# A nanobody against a Chitinophaga DUF1735 domain-containing protein

Our target is a DUF1735 domain-containing protein from Chitinophaga: MKTWLYLPLLLLGFILPGCTKKTTEIVIPNQTILYEITPDAWGYDSNGGFYYYNIKVPELNGVNQTDGVIVSMARYGASGQTPQTYELLPQVYNNQSYFIVHDDANLEVDIKGINGAASVKPATKVRVKIVLIPSVN

Our starting nanobody, numbered sequentially along its chain, is: EVQLLESGGGEVQPGGSLRLSCAASGFTFSDYFMHWYRQAPGKQREWVSTINPAGRTYYAESVKGRFTISRDNAKNTLYLQMSSLRAEDTAVYYCARLSLRNRDNKVWGQGTLVTVKP

All the structures and binding effects here are computed estimates that would need confirming by experiment.

## The CDR loops against the target's strands and helix

Versus the starting sequence, our working design for now, swapping proline 53 to asparagine is predicted to bind far worse. Pro53 sits in the binder's CDR2 and only grazes the target from Asp40 to Gly43. Asparagine adds a hydrogen bond to the backbone of target Trp42, while binder Arg56 loses its bond to the backbone of target Glu36. Proline's rigid ring may do more by shaping the loop than the new bond can repay, so we keep it.

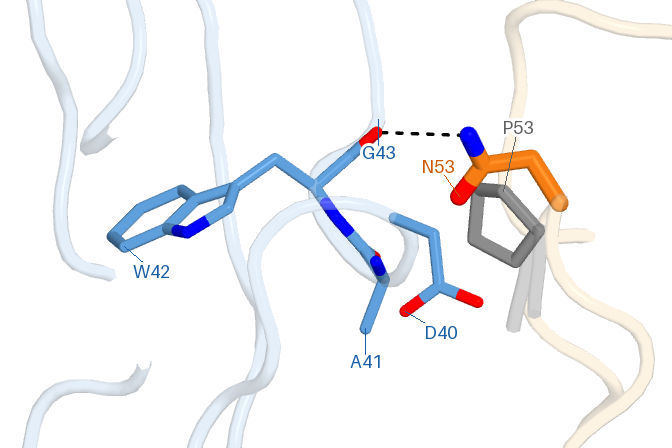
Proline 53 to asparagine beside target Asp40, Ala41, Trp42 and Gly43, with the old side chain gray, the new one orange and the target's residues blue. Only one of the repeated predictions is pictured each time, with dashes for its possible hydrogen bonds; the text follows the consensus of the predictions, so the two can differ.

Let's talk about leucine 100 to aspartate. It badly hurts predicted binding. This CDR3 leucine rests against target Val101, Asp103, Asn106 and Glu108, and its backbone hydrogen bonds to that glutamate. With aspartate, the binder has no reliable modelled position. Plausibly, we are giving up a greasy contact and pushing a negative charge between acidic neighbours.

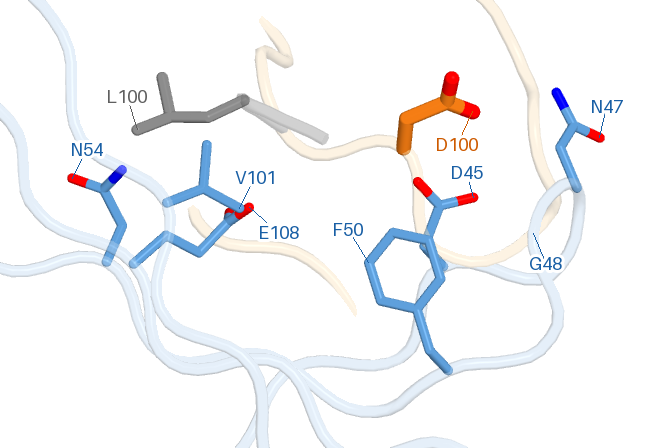
Leucine 100 to aspartate, laid onto the working design's pose near target Asn54, Val101 and Glu108.

As far as predicted binding goes, asparagine 52 to methionine is detrimental. The CDR2 asparagine hardly reaches target Ala41 and Tyr53, whereas methionine lies against both, and binder Tyr32 gains a hydrogen bond to target Asp45. But binder Ala54 comes off target Ala41, and binder Arg56 again loses its bond to target Glu36. The longer side chain seems to make its contacts at its neighbours' expense.

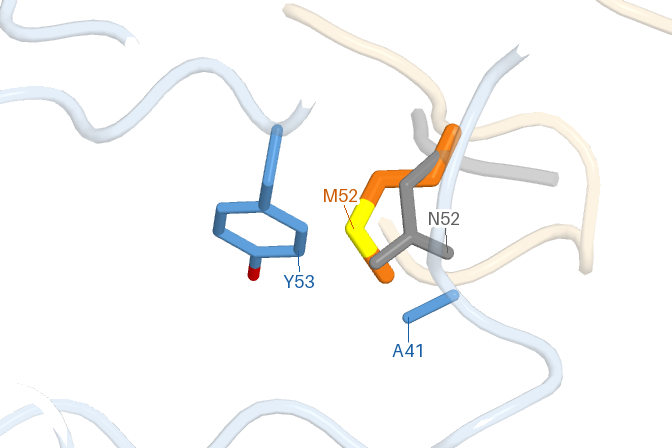
Asparagine 52 to methionine, with target Ala41 and Tyr53.

The phenylalanine 33 to tyrosine mutant is expected to be less able to bind the target. In CDR1, either ring lies across target Gly43, Tyr52, Tyr53 and Asn54, and the added hydroxyl bonds to the backbone of target Ala41. The surroundings shift, though. Binder Tyr32 trades its hydrogen bond to the target's Ser46 backbone for one to Asp45. The binder's Tyr37 and Leu100 gain contacts, while its Ala54 and Arg56 lose some. Making room for the hydroxyl may disturb the wider fit.

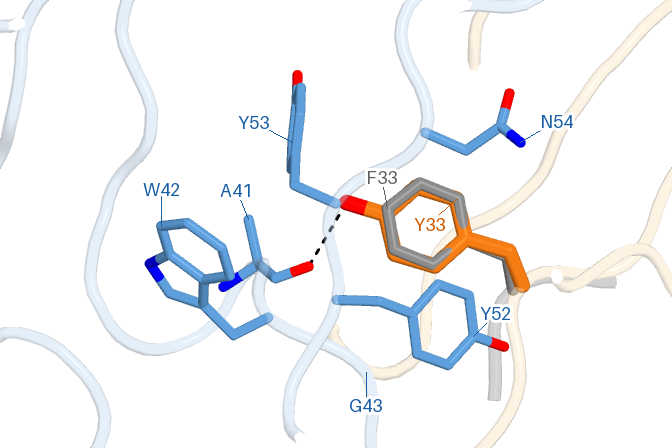
Phenylalanine 33 to tyrosine among target Ala41, Gly43, Tyr52, Tyr53 and Asn54.

Carrying leucine 100 to arginine, the binder is predicted to bind worse than the working design. Arginine preserves leucine's contacts and adds a salt bridge to target Asp103 and a hydrogen bond to target Asn106. It also brings positive charge close to target Lys56. That repulsion, along with the cost of stripping water from a charged group, may outweigh the gains.

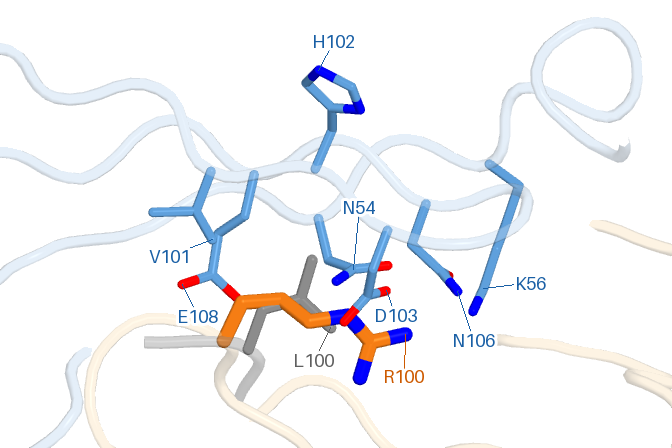
Leucine 100 to arginine, with target Lys56, Val101, Asp103, Asn106 and Glu108.

Versus the working design, tyrosine 32 to phenylalanine is computed to bind far worse. The CDR1 ring still leans on target Asp45 and Tyr52, but without the hydroxyl there is no hydrogen bond to the backbone of target Ser46. So large a penalty for one oxygen suggests that the hydroxyl is an important anchor to this target loop.

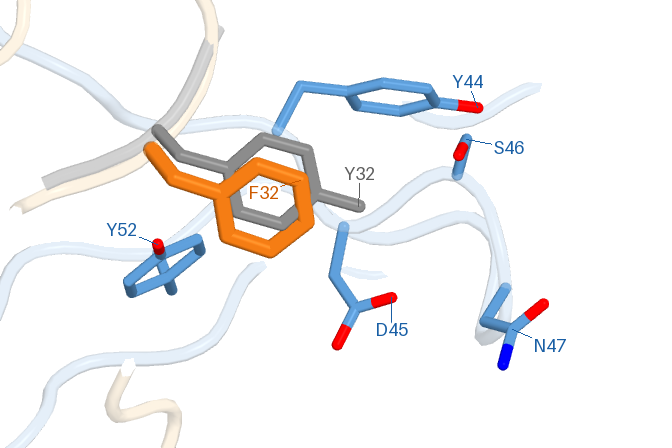
Tyrosine 32 to phenylalanine beside target Asp45, Ser46 and Tyr52.

Now consider alanine 54 to arginine. It greatly hurts predicted binding. The small CDR2 alanine tucks against the target's helical Asp40 and Ala41, and the mutant yields no trustworthy arrangement of the complex. There may simply be too little room for arginine, even with an acid nearby.

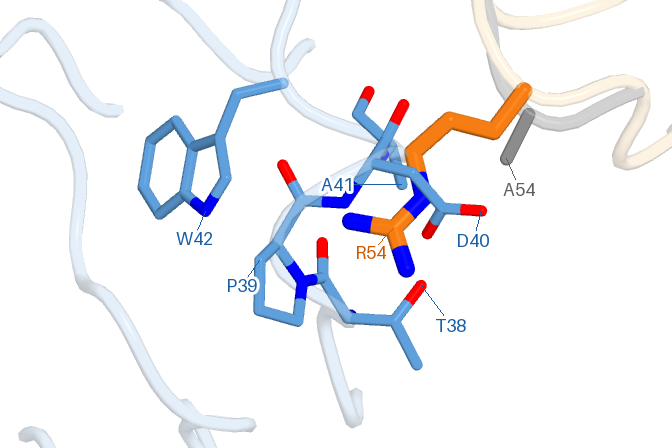
Alanine 54 to arginine, overlaid on the working design's pose near target Thr38, Asp40 and Ala41.

For predicted binding, arginine 97 to serine is strongly detrimental. Arg97, at the base of CDR3, only brushes target Asn47, yet the serine mutant cannot be placed with confidence. That faint contact doesn't explain the result, though the arginine might support the binder's own loop. Our working design is still the starting sequence.

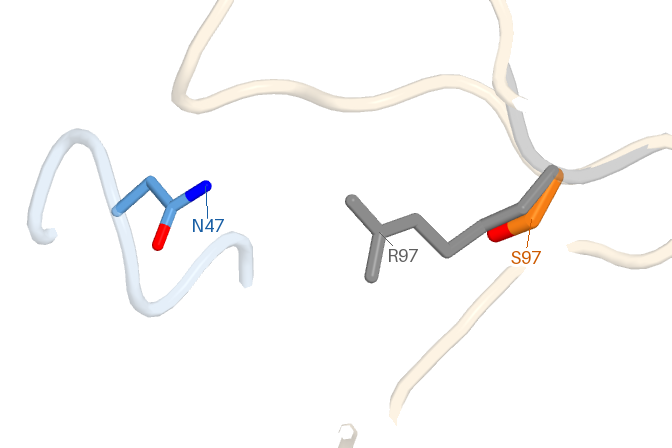
Arginine 97 to serine, set on the working design's pose beside target Asn47.

## Around the target's aromatic residues

The tyrosine 58 to alanine mutant is expected to be better able to bind the target. Tyr58 in CDR2 hydrogen bonds to target Tyr53, while alanine makes no lasting contact at all. The contacts don't account for the gain, but evidently this bond is dispensable in the model. We carry Ala58 forward in the working design.

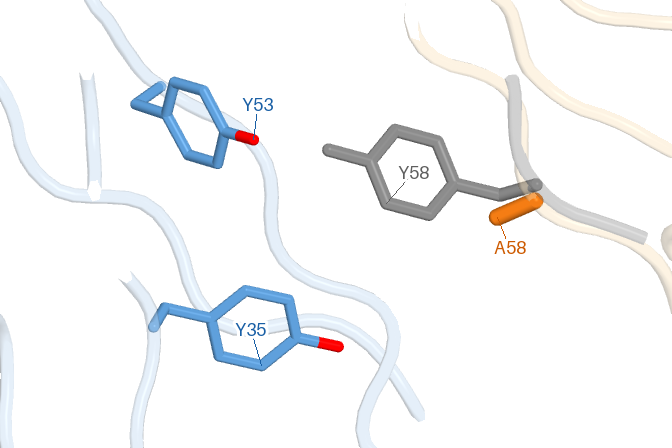
Tyrosine 58 to alanine, with target Tyr35 and Tyr53.

Carrying both phenylalanine 33 to tyrosine and arginine 101 to tyrosine, the binder is predicted to bind far worse than the working design. Before the swaps, binder Phe33 covers the patch around target Tyr52, and Arg101 in CDR3 stretches along target Phe50, Phe99 and Asp110. Afterwards, no dependable binding geometry emerges. Tyr33 is already unfavorable in the starting sequence, and we never see Tyr101 alone, so we can't divide the blame. We keep neither.

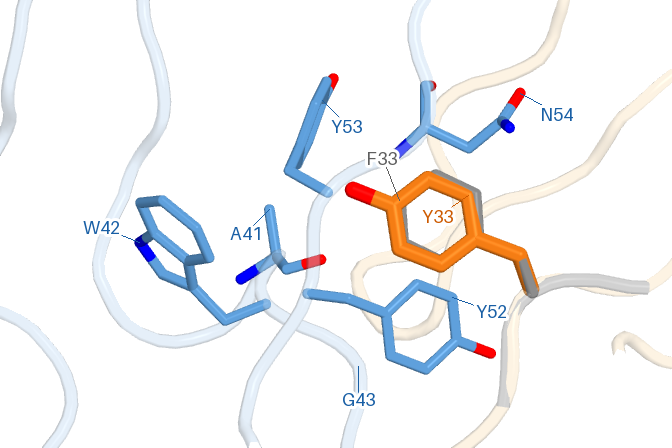
Phenylalanine 33 to tyrosine, laid onto the working design's pose among target Gly43, Tyr52, Tyr53 and Asn54.

Versus the working design, tyrosine 32 to asparagine together with proline 53 to arginine is predicted to bind far worse. We remove the ring and hydroxyl that engage target Asp45, Ser46 and Tyr52, along with a proline that now nestles against target Ala41 and Gly43. Where the mutant would sit is uncertain. Asparagine may be too short and arginine too bulky, but either swap could be responsible, and both are dropped.

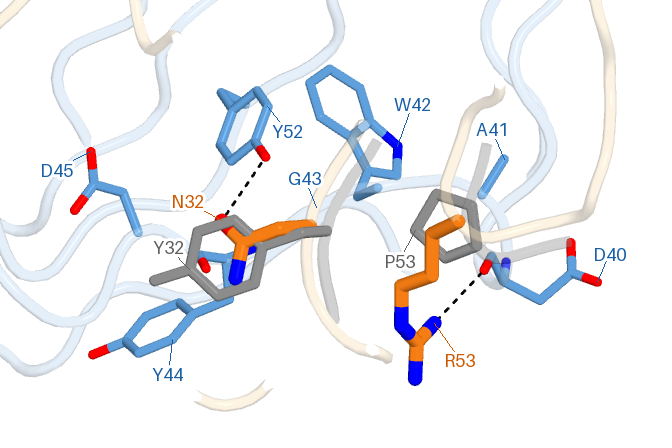
Tyrosine 32 to asparagine and proline 53 to arginine, with target Ala41, Gly43, Asp45 and Tyr52.

Let's talk about aspartate 31 to alanine, paired with asparagine 102 to tyrosine. The pair helps predicted binding. In CDR1, alanine keeps the backbone-to-backbone hydrogen bond with target Tyr44, though in this model it loses aspartate's packing there. In CDR3, Asn102 only skims target Asp45, Asn47 and Gly48, whereas tyrosine settles against target Phe50. The aromatic contact could help, as could removing negative charge near an acidic surface. We can't separate the effects, and both swaps join the working design.

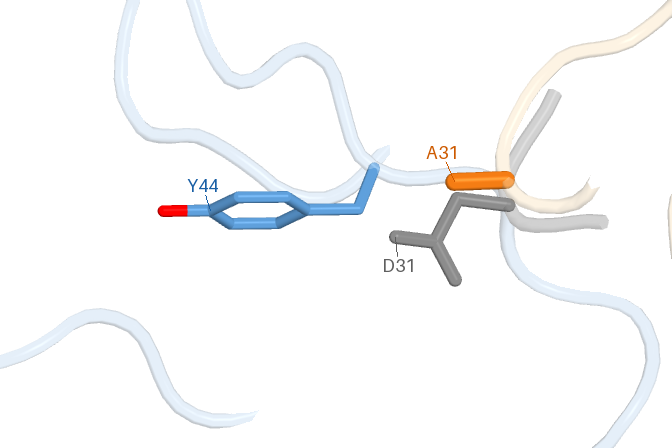
Aspartate 31 to alanine beside target Tyr44.

## CDR3 and the target's acidic side chains

As far as computed binding goes, leucine 100 to asparagine is severely detrimental. Leucine's fit against target Val101 and its neighbours gives way to a complex with no well-defined arrangement. Asparagine is uncharged and not far from leucine in size, so charge alone probably doesn't explain the aspartate result. This position seems to need nonpolar surface, which arginine's long stem can partly supply.

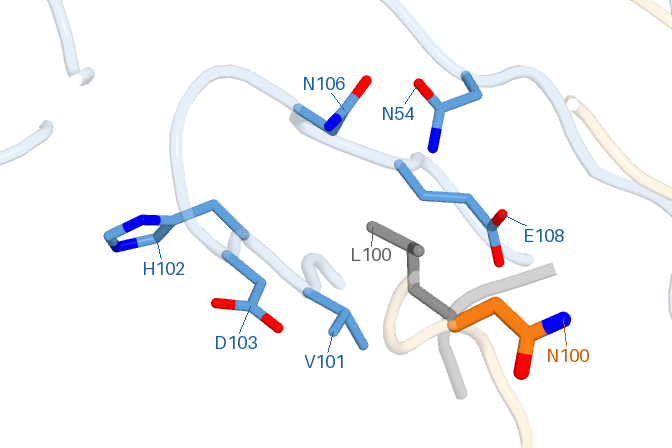
Leucine 100 to asparagine, with target Val101, Asp103, Asn106 and Glu108.

The leucine 100 to isoleucine swap is expected to leave the nanobody less able to bind. Isoleucine retains leucine's contacts and also reaches target His102, while binder Arg101 gains a salt bridge to target Asp110. Nothing in those contacts explains the loss. Perhaps branching closer to the backbone strains the loop. Leucine stays.

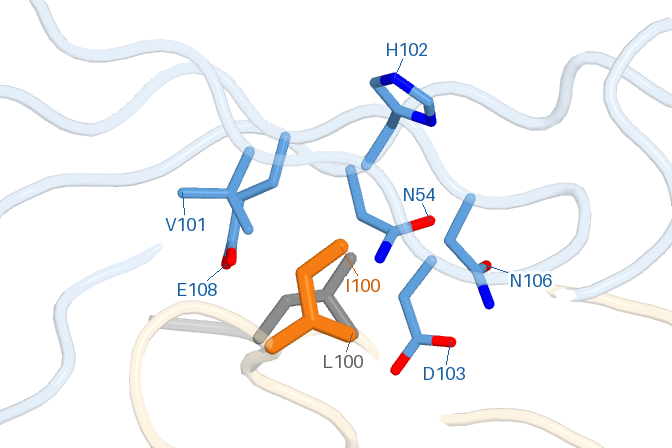
Leucine 100 to isoleucine among target Val101, His102, Asp103, Asn106 and Glu108.

Carrying serine 99 to arginine, the binder is predicted to bind better than the working design. The CDR3 serine hydrogen bonds to target Asp45 and touches target Tyr52. Arginine lies along both and forms salt bridges with target Asp45, Glu108 and Asp110. Binder Asn105 gives up its hydrogen bond to target Asp45, but a long, positive side chain in this acidic cluster appears to more than compensate. Arg99 enters the working design.

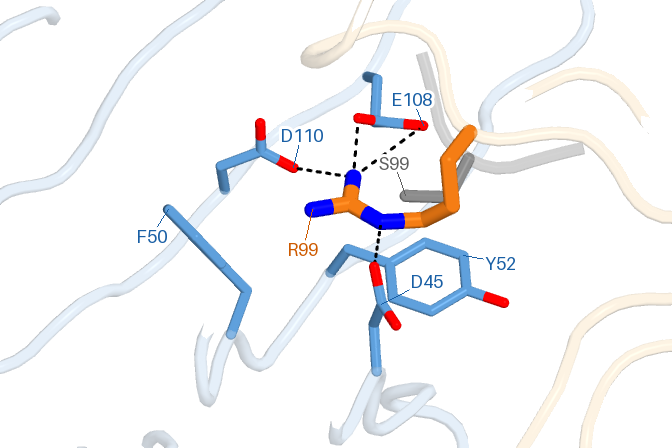
Serine 99 to arginine, with target Asp45, Tyr52, Glu108 and Asp110.

Versus that working design, lysine 106 to histidine is predicted to bind about equally well. The CDR3 lysine makes a salt bridge with target Asp103, and histidine has no persistent contact. Meanwhile, binder Arg56 gains packing and a hydrogen bond at target Thr38. Either these changes offset each other or the bridge contributes little. With no clear gain, we keep lysine.

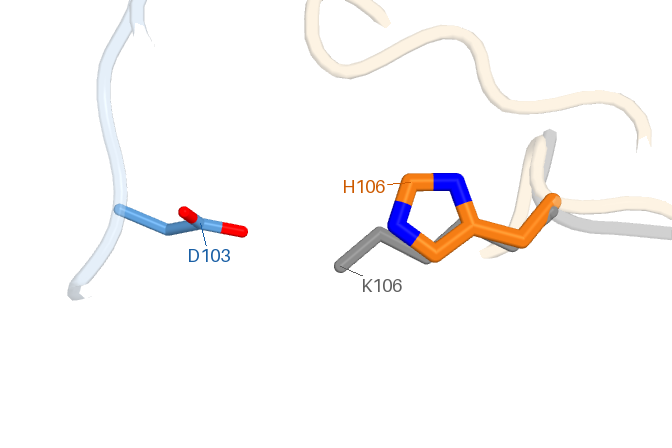
Lysine 106 to histidine beside target Asp103.

Let's take alanine 31 back to aspartate, together with arginine 99 to threonine. The pair leaves predicted binding about the same. In this comparison, both residues at binder position 31 touch target Tyr44 and bond to its backbone. Threonine loses arginine's salt bridges but stays against target Asp45 and Tyr52, and both it and binder Asn105 hydrogen bond to that aspartate. This neutral network may stand in for the charged one, although neither swap is isolated here. The working design keeps Ala31 and Arg99.

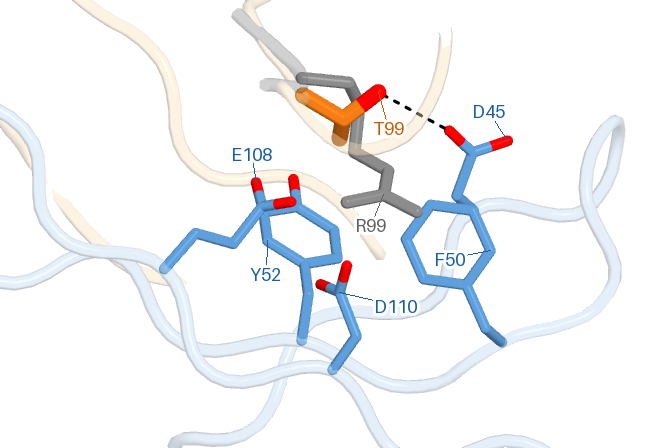
Arginine 99 to threonine, with target Asp45, Tyr52, Glu108 and Asp110.

## The interface as a whole

The best design overall carries aspartate 31 to alanine, tyrosine 58 to alanine, serine 99 to arginine and asparagine 102 to tyrosine. It is predicted to bind far better than the start, and its interface is modelled with confidence.

Here is its sequence: EVQLLESGGGEVQPGGSLRLSCAASGFTFSAYFMHWYRQAPGKQREWVSTINPAGRTAYAESVKGRFTISRDNAKNTLYLQMSSLRAEDTAVYYCARLRLRYRDNKVWGQGTLVTVKP

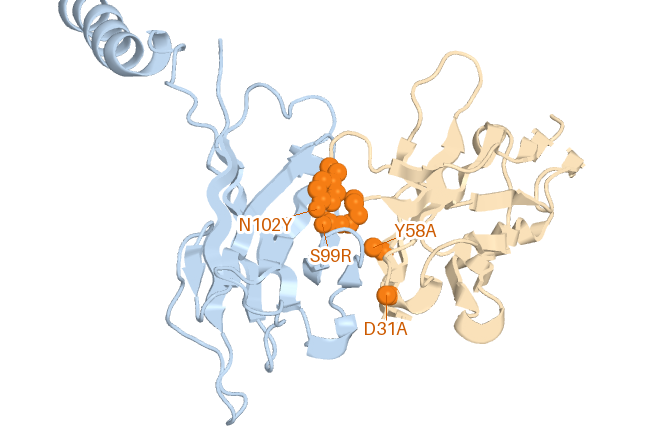
The whole final complex, with the target pale blue, the binder pale orange and the side chains that differ from the start as orange spheres.

So what does this target want? In the binder's CDR1, the predictions favor tyrosine at 32, its hydroxyl reaching the target's Ser46 backbone, and phenylalanine at 33, where a hydroxyl is unwelcome. In CDR2 they favor compact residues: Asn52, Pro53, Ala54 and Ala58. The framework's Tyr37 and Trp47 meet target Lys56, though no swap tests them.

In CDR3, the predictions favor leucine at 100 over every alternative tried, and they favor keeping Arg97. At 99, facing the target's acidic cluster, they prefer arginine to serine, although threonine does about as well alongside Asp31. Binder Arg101 rests on target Phe50 and Phe99. Ala31 and Tyr102 in the binder are supported only as a pair, and the tyrosine's contact with target Phe50 is not a steady feature of the final model.

What the predictions tell us to avoid is extra bulk at binder positions 52 to 54, short polar or acidic side chains at 100, and losing the hydroxyl at 32. They also caution against judging a swap by its new contacts alone, since several mutants gain contacts and are still predicted to bind worse.